Interviewer: The target is tRNA (guanine(46)-N(7))-methyltransferase from Verrucomicrobiota.

Target sequence: MRATASRPEFSGRIEASYLLEYLLPRESLRALHVYFPDPWPKRKHRKNRLVNARFTELARRVLTPGGVVYLRTDDEDYFAQMTAAFAANTDFCLAEMPAELSRIMTDFEKDFLAKGVNTRRAAYQRR

Starting minibinder: QELFSRRARELAQVRVPGSDDQPLEAYLYQDPNGDLTLLIVASSPAYDRRPQAAIDEVREFPEALQ

The two are predicted to dock like this:
Amino acid sequence: MRATASRPEFSGRIEASYLLEYLLPRESLRALHVYFPDPWPKRKHRKNRLVNARFTELARRVLTPGGVVYLRTDDEDYFAQMTAAFAANTDFCLAEMPAELSRIMTDFEKDFLAKGVNTRRAAYQRR
Amino acid sequence: QELFSRRARELAQVRVPGSDDQPLEAYLYQDPNGDLTLLIVASSPAYDRRPQAAIDEVREFPEALQ
């Protein structure tokens, strides 16, 4: 259907951080999935990466206690950044990926593996 | 049975800028218990239009997060 909110002409850029900080209520999400954000592989552009220390604070804000953020990327350096940022935030702890969720998403990973693309996954639970 | 799946409806579809040439899409939906899930996914040719499949998986398995 024509959900008019889904056809916005963004008159300016609306960043994901703005969505998380101002548009979503605090402690409203049970789950937050962040899949394949742009890794900005050149060092001078890495400040543009979505998932960083500030992002973990925004994730904490929008997740309920016990809510989980799920991450996926195919870039090793970005994955190291993601895990380091969440490990440094004491409001999160490492969580295990549910087996059912991993099994269901294998078909997508099979396509990536057939193309030679490795996928890294992590989950962090908000206290 | 199908009613439970239909109750987990997409509340909003928002396109947000991510990178210069790889915008992010954000999908918000509410399950029958009232719990919200947000999916932020890149819409990039490099990932073969994966957003729809990821959306479907998140919608179908809210209990995978139990």

Every structure and binding outcome here is a computational prediction, not a measurement.

Would the binder substitutions V14A, L28I and L65V disrupt binding?

Designer: Yes, predicted binding suffers badly. Binder L28 rests against target L24, while V14 and L65 have no steady target contact. The variant cannot be placed reliably; altered packing within the binder may contribute.

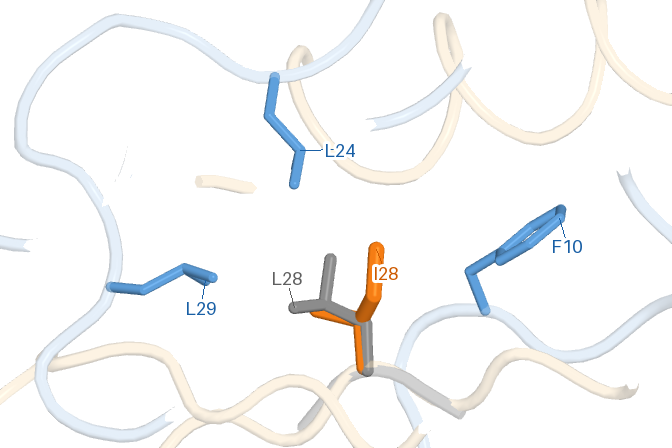
L28I near target F10, L24 and L29, with the old side chain gray, the new one orange and target residues blue. Dashes in these pictures mark polar contacts in a single prediction; the discussion ignores those that don't recur across predictions.

Interviewer: Does the S19A, L24I, I40V variant weaken or strengthen the association?

Designer: Weakens it, in the model, leaving no dependable pose. Alanine cannot make S19's hydrogen bond to target D38. The other changes reshape binder L24, which touches target P37, and I40, whose backbone pairs with target H33 and Y35.

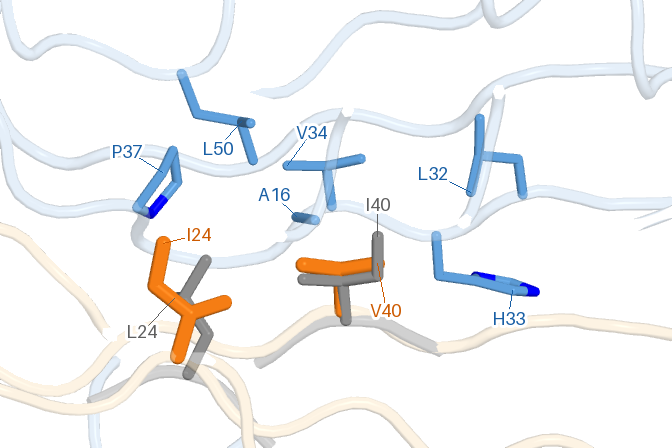
I40V and L24I with target L32, H33, V34 and P37.

Interviewer: How's binding affected by V14M with L36G?

Designer: Very negatively, by prediction, and the placement becomes uncertain. Binder L36 lies against target S28 and L29 and pairs backbones with R30. Glycine removes that side chain and may loosen the strand.

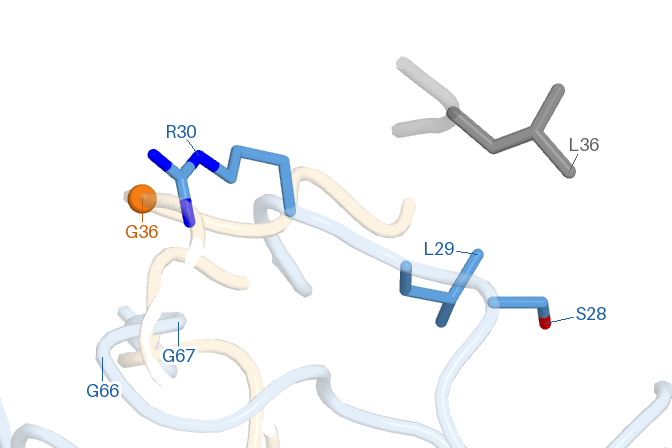
L36G overlaid on the earlier pose, with target S28, L29 and R30.

Interviewer: Would L38P, F61W and L65F disrupt binding?

Designer: Yes, severely in the prediction, with no reliable pose. Binder L38 contacts target L19, L29 and L32 and pairs backbones with A31 and H33. Proline lacks the amide hydrogen for such pairing, though enlarging binder F61 beside target E100 could also matter.

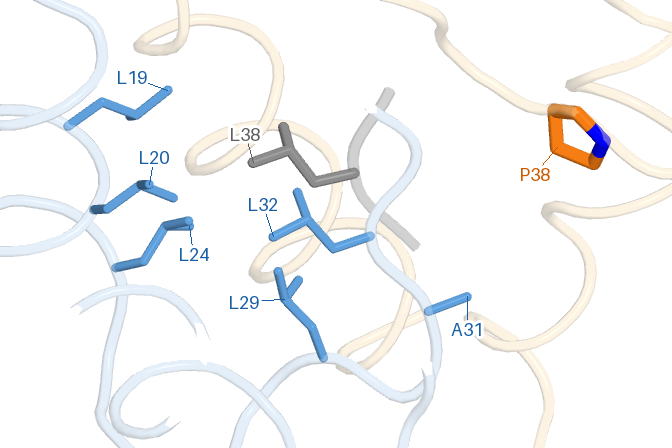
L38P overlaid on the earlier pose, with target L19, L29 and L32.

Interviewer: Do L36V, L39E and E57V weaken or strengthen the association?

Designer: They weaken the computed association greatly, and the new contacts are uncertain. Binder L39 covers target H33 and Y35, where a charge may be costly to bury. Valines also shorten binder L36, beside target L29, and binder E57, beside target I104 and M105.

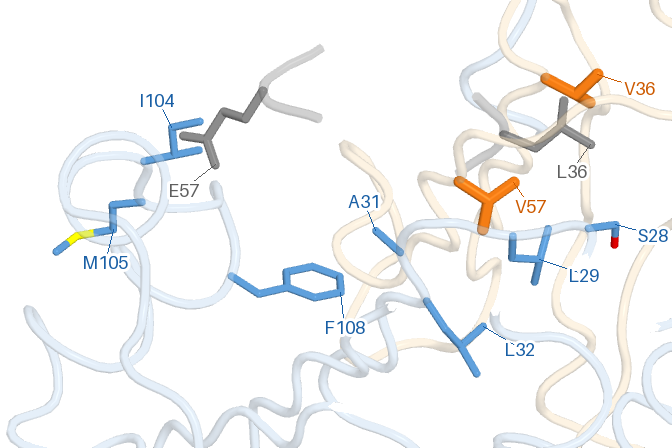
L36V and E57V with target S28, L29, I104 and M105.

Interviewer: What do L28N and A64G do to binding?

Designer: Predicted binding drops sharply, without a settled pose. Asparagine makes the partner of target L24 polar, and glycine may destabilize the binder's helix, although A64 has no steady target contact.

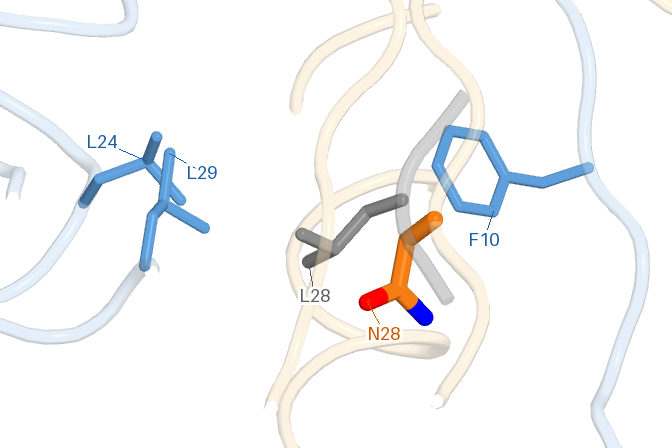
L28N with target F10, L24 and L29.

Interviewer: Would I40V, V58I and A64I disrupt binding?

Designer: Yes, the predicted loss is large, and no trustworthy pose emerges. Valine trims the strand paired with target H33 and Y35, while V58I adds bulk beside H33. Both I40V variants fare poorly, but neither isolates it.

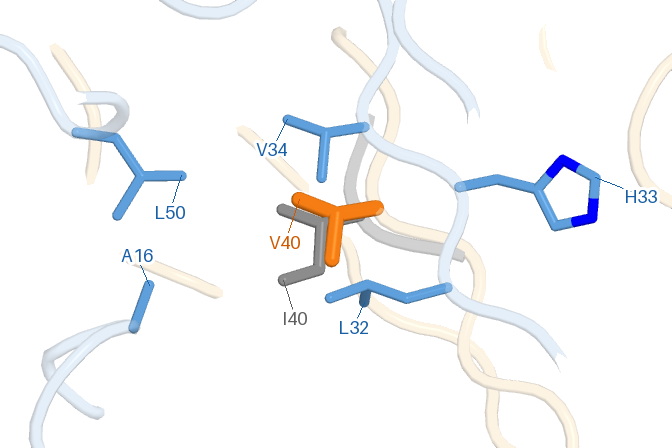
I40V with target L32, H33 and V34.

Interviewer: Does L38A with F61L weaken or strengthen the association?

Designer: Weakens it greatly, according to the model, which cannot place it confidently. Alanine probably falls short of the target leucines that binder L38 reaches, and the ring beside target E100 also disappears.

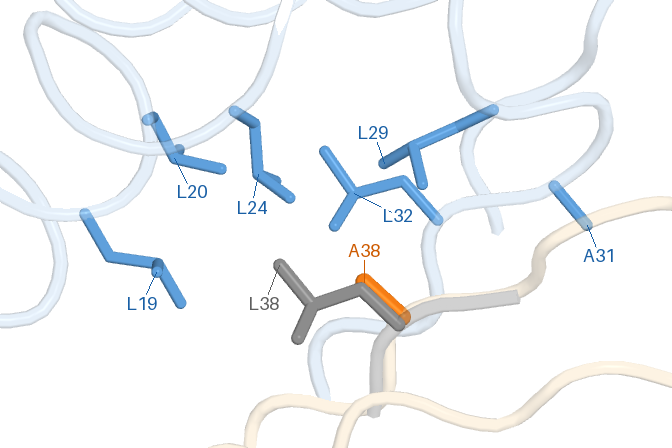
L38A with target L19, L29 and L32.

Interviewer: How's binding affected by L38Q and R50W?

Designer: The predicted effect is strongly negative, with the pose unresolved. Glutamine's polar amide seems ill suited to those leucines. Binder R50 lies against target F108 and F112, but offering them an aromatic partner does not rescue the variant.

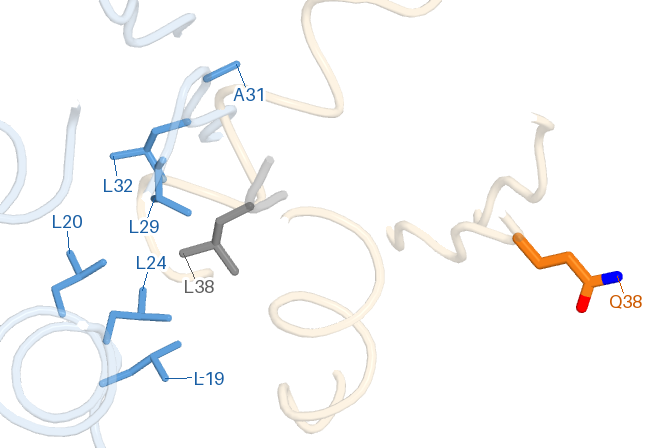
L38Q overlaid on the earlier pose, with target L19, L29 and L32.

Interviewer: Would L38V and R50V disrupt binding?

Designer: Yes, modelled binding falls steeply, and no reliable contacts can be read. Valine is hydrophobic, but may be too short for the target's leucines or its two phenylalanines.

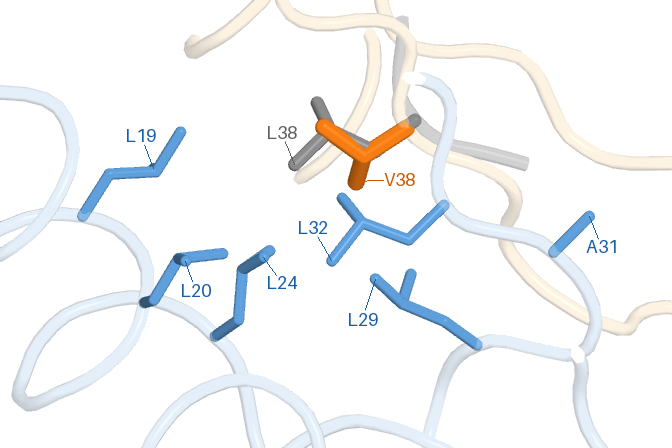
L38V with target L19, L29 and L32.

Interviewer: Does L38M with A54V weaken or strengthen the association?

Designer: A much weaker association is predicted, again without a clear pose. Methionine offers the leucine patch a more flexible chain, while valine may crowd target Y35, which binder A54 touches.

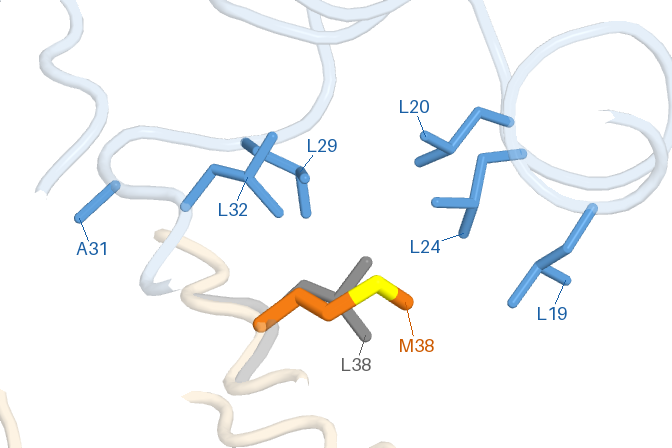
L38M with target L19, L29 and L32.

Interviewer: How does binding respond to L39Q and A64V?

Designer: Very poorly, in the prediction, and the placement is doubtful. As with L39E, a polar group replaces the leucine against target H33 and Y35. That suggests a hydrophobic preference, though neither substitution comes alone.

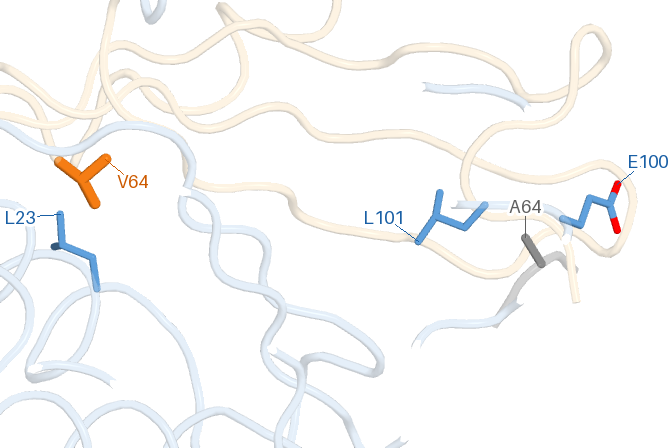
A64V overlaid on the earlier pose, with target L23, E100 and L101.

Interviewer: Would Q13N, L38I and R50E disrupt binding?

Designer: Yes, heavy disruption is predicted, with no convincing pose. Isoleucine branches differently and may fit the target's leucines poorly, while glutamate reverses the charge beside target F108 and F112. The starting design remains the running best.

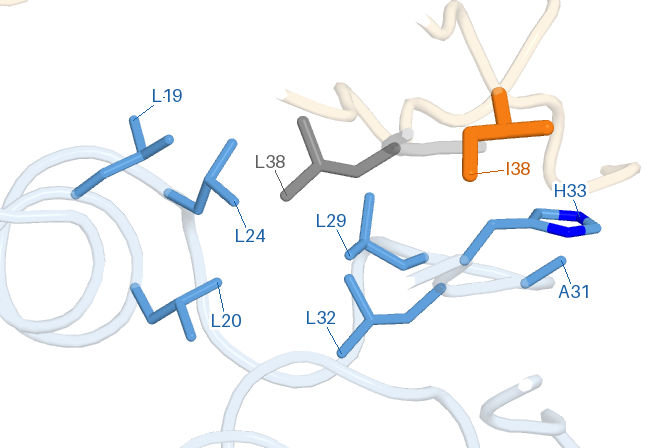
L38I overlaid on the earlier pose, with target L19, L29 and L32.

Interviewer: Does S19P with A42N weaken or strengthen the association?

Designer: Strengthens it, in the model. Binder position 19 trades its hydrogen bond to target D38 for packing against W40 and N48. Binder N42 keeps alanine's backbone pairing with target Y35 and contact with F36, and adds a hydrogen bond to F36's backbone, plausibly securing the strand's end. The pose shifts, and binder L38 loses target L19. Either substitution could explain the gain, and both carry forward.

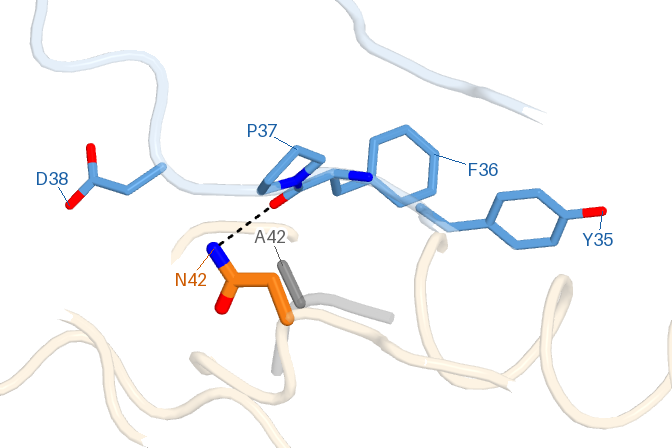
A42N with target Y35, F36, P37 and D38.

Interviewer: How's binding affected by P17I, I40L and F61Y?

Designer: Positively, by prediction, so all three join the running best. Binder P17 touches target R13; isoleucine keeps that, adds E15, and pairs backbones with I14 and A16, probably helped by the amide hydrogen that proline lacks. Binder L40 preserves the pairing with target H33 and Y35. Binder F61 contacts target H33, Y70, P98 and L101, whereas tyrosine here only grazes H33.

The pose shifts again. Binder V16 gains target I14, binder P19 exchanges target W40 for L50, and binder Y47 hydrogen-bonds to target D74, while binder R15 loses its backbone bond to target I14. No single substitution can take the credit.

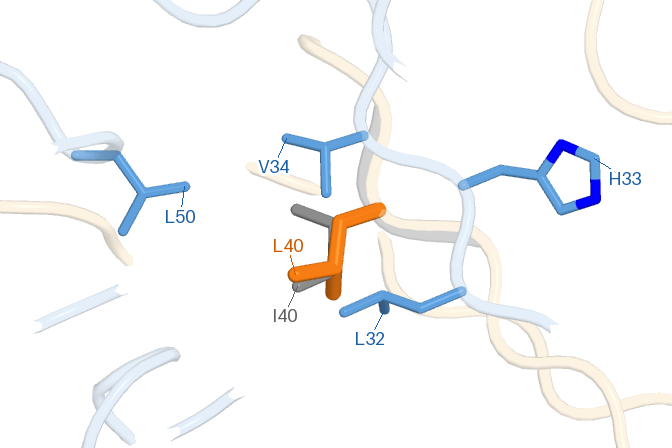
I40L with target L32, H33, V34 and L50.

Interviewer: Would R15D and P62M disrupt binding?

Designer: No, they enhance predicted binding, and both are kept. Neither original residue has a steady target contact. Binder D15 now brushes target G12 and I14, M62 still has no steady partner, and binder Y61 gains target E100. These small changes don't clearly explain the improvement.

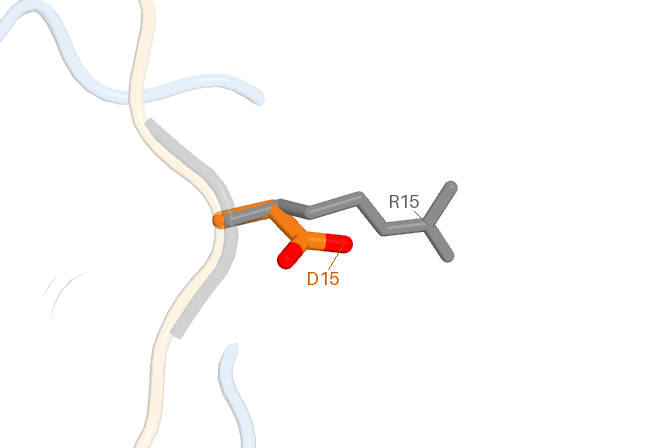
R15D, with no target residue near enough to be drawn.

Interviewer: Does Q13E with D48A weaken or strengthen the association?

Designer: Weakens it greatly in the model, so neither is kept. Neither position has a steady target contact before or after. Elsewhere, binder L36 gains target S28, but binder V16 loses target A16 and binder E57 sits close to target E109. Repulsion between those glutamates may contribute.

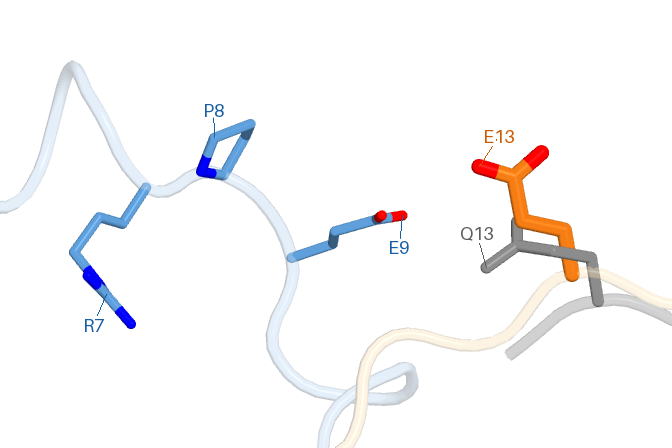
Q13E with target R7, P8 and E9.

Interviewer: How's binding affected by G18A and P23E?

Designer: Very negatively, by prediction, so the running best stands. Both positions previously lack steady contacts; now binder A18 touches target L50 and binder E23 forms a salt bridge with target R13. Binder D15 and D20 also gain hydrogen bonds to target I14 and N48, respectively. These gains don't explain the loss; perhaps glycine or proline supports a needed backbone shape.

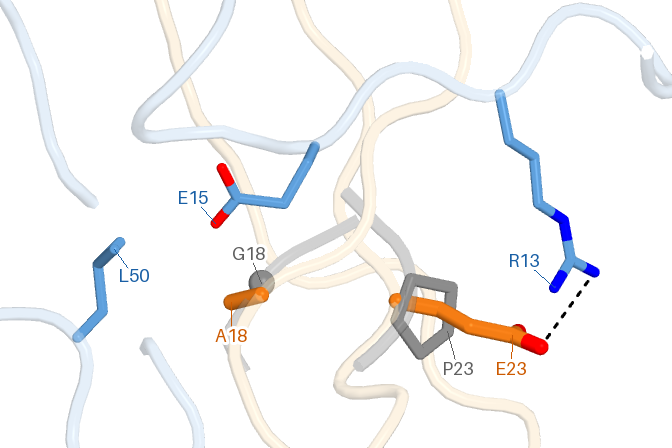
G18A and P23E with target R13, E15 and L50.

Interviewer: Which design is best overall?

Designer: The one carrying R15D, P17I, S19P, I40L, A42N, F61Y and P62M. Its predicted binding is far better than the starting design's, and its interface is modelled confidently.

Final sequence: QELFSRRARELAQVDVIGPDDQPLEAYLYQDPNGDLTLLLVNSSPAYDRRPQAAIDEVREYMEALQ

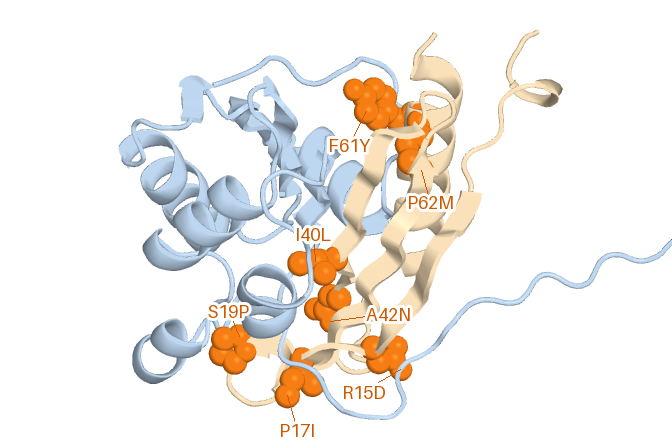
The whole final complex, with the target pale blue, the binder pale orange and side chains that differ from the start as orange spheres.

Interviewer: What does this target want from a binder?

Designer: The predictions favor backbone pairing in two places: binder residues 36 to 42 along target R30 to Y35, and binder I17 with target I14 and A16. On the longer stretch, they favor leucines at 36, 38 and 40 against target L29, L32 and V34, another at 39 over target H33 and Y35, and asparagine at 42 reaching target F36's backbone. Binder V16, I17 and P19 supply nonpolar packing around the second site.

In the final model, the binder's helix sets small hydrophobic A54 and V58 against target Y35, while its E57 and E60 form salt bridges with target R72 and R103. In that model binder Y61 also hydrogen-bonds to target Y70 and nestles against P98, E100 and L101.

The predictions argue against proline, glycine or polar replacements among the strand leucines, and even conservative changes at binder L38, although all of these come with other substitutions. They also favor leaving the binder pairs Q13 and D48, and G18 and P23, alone, even though changing the latter adds contacts.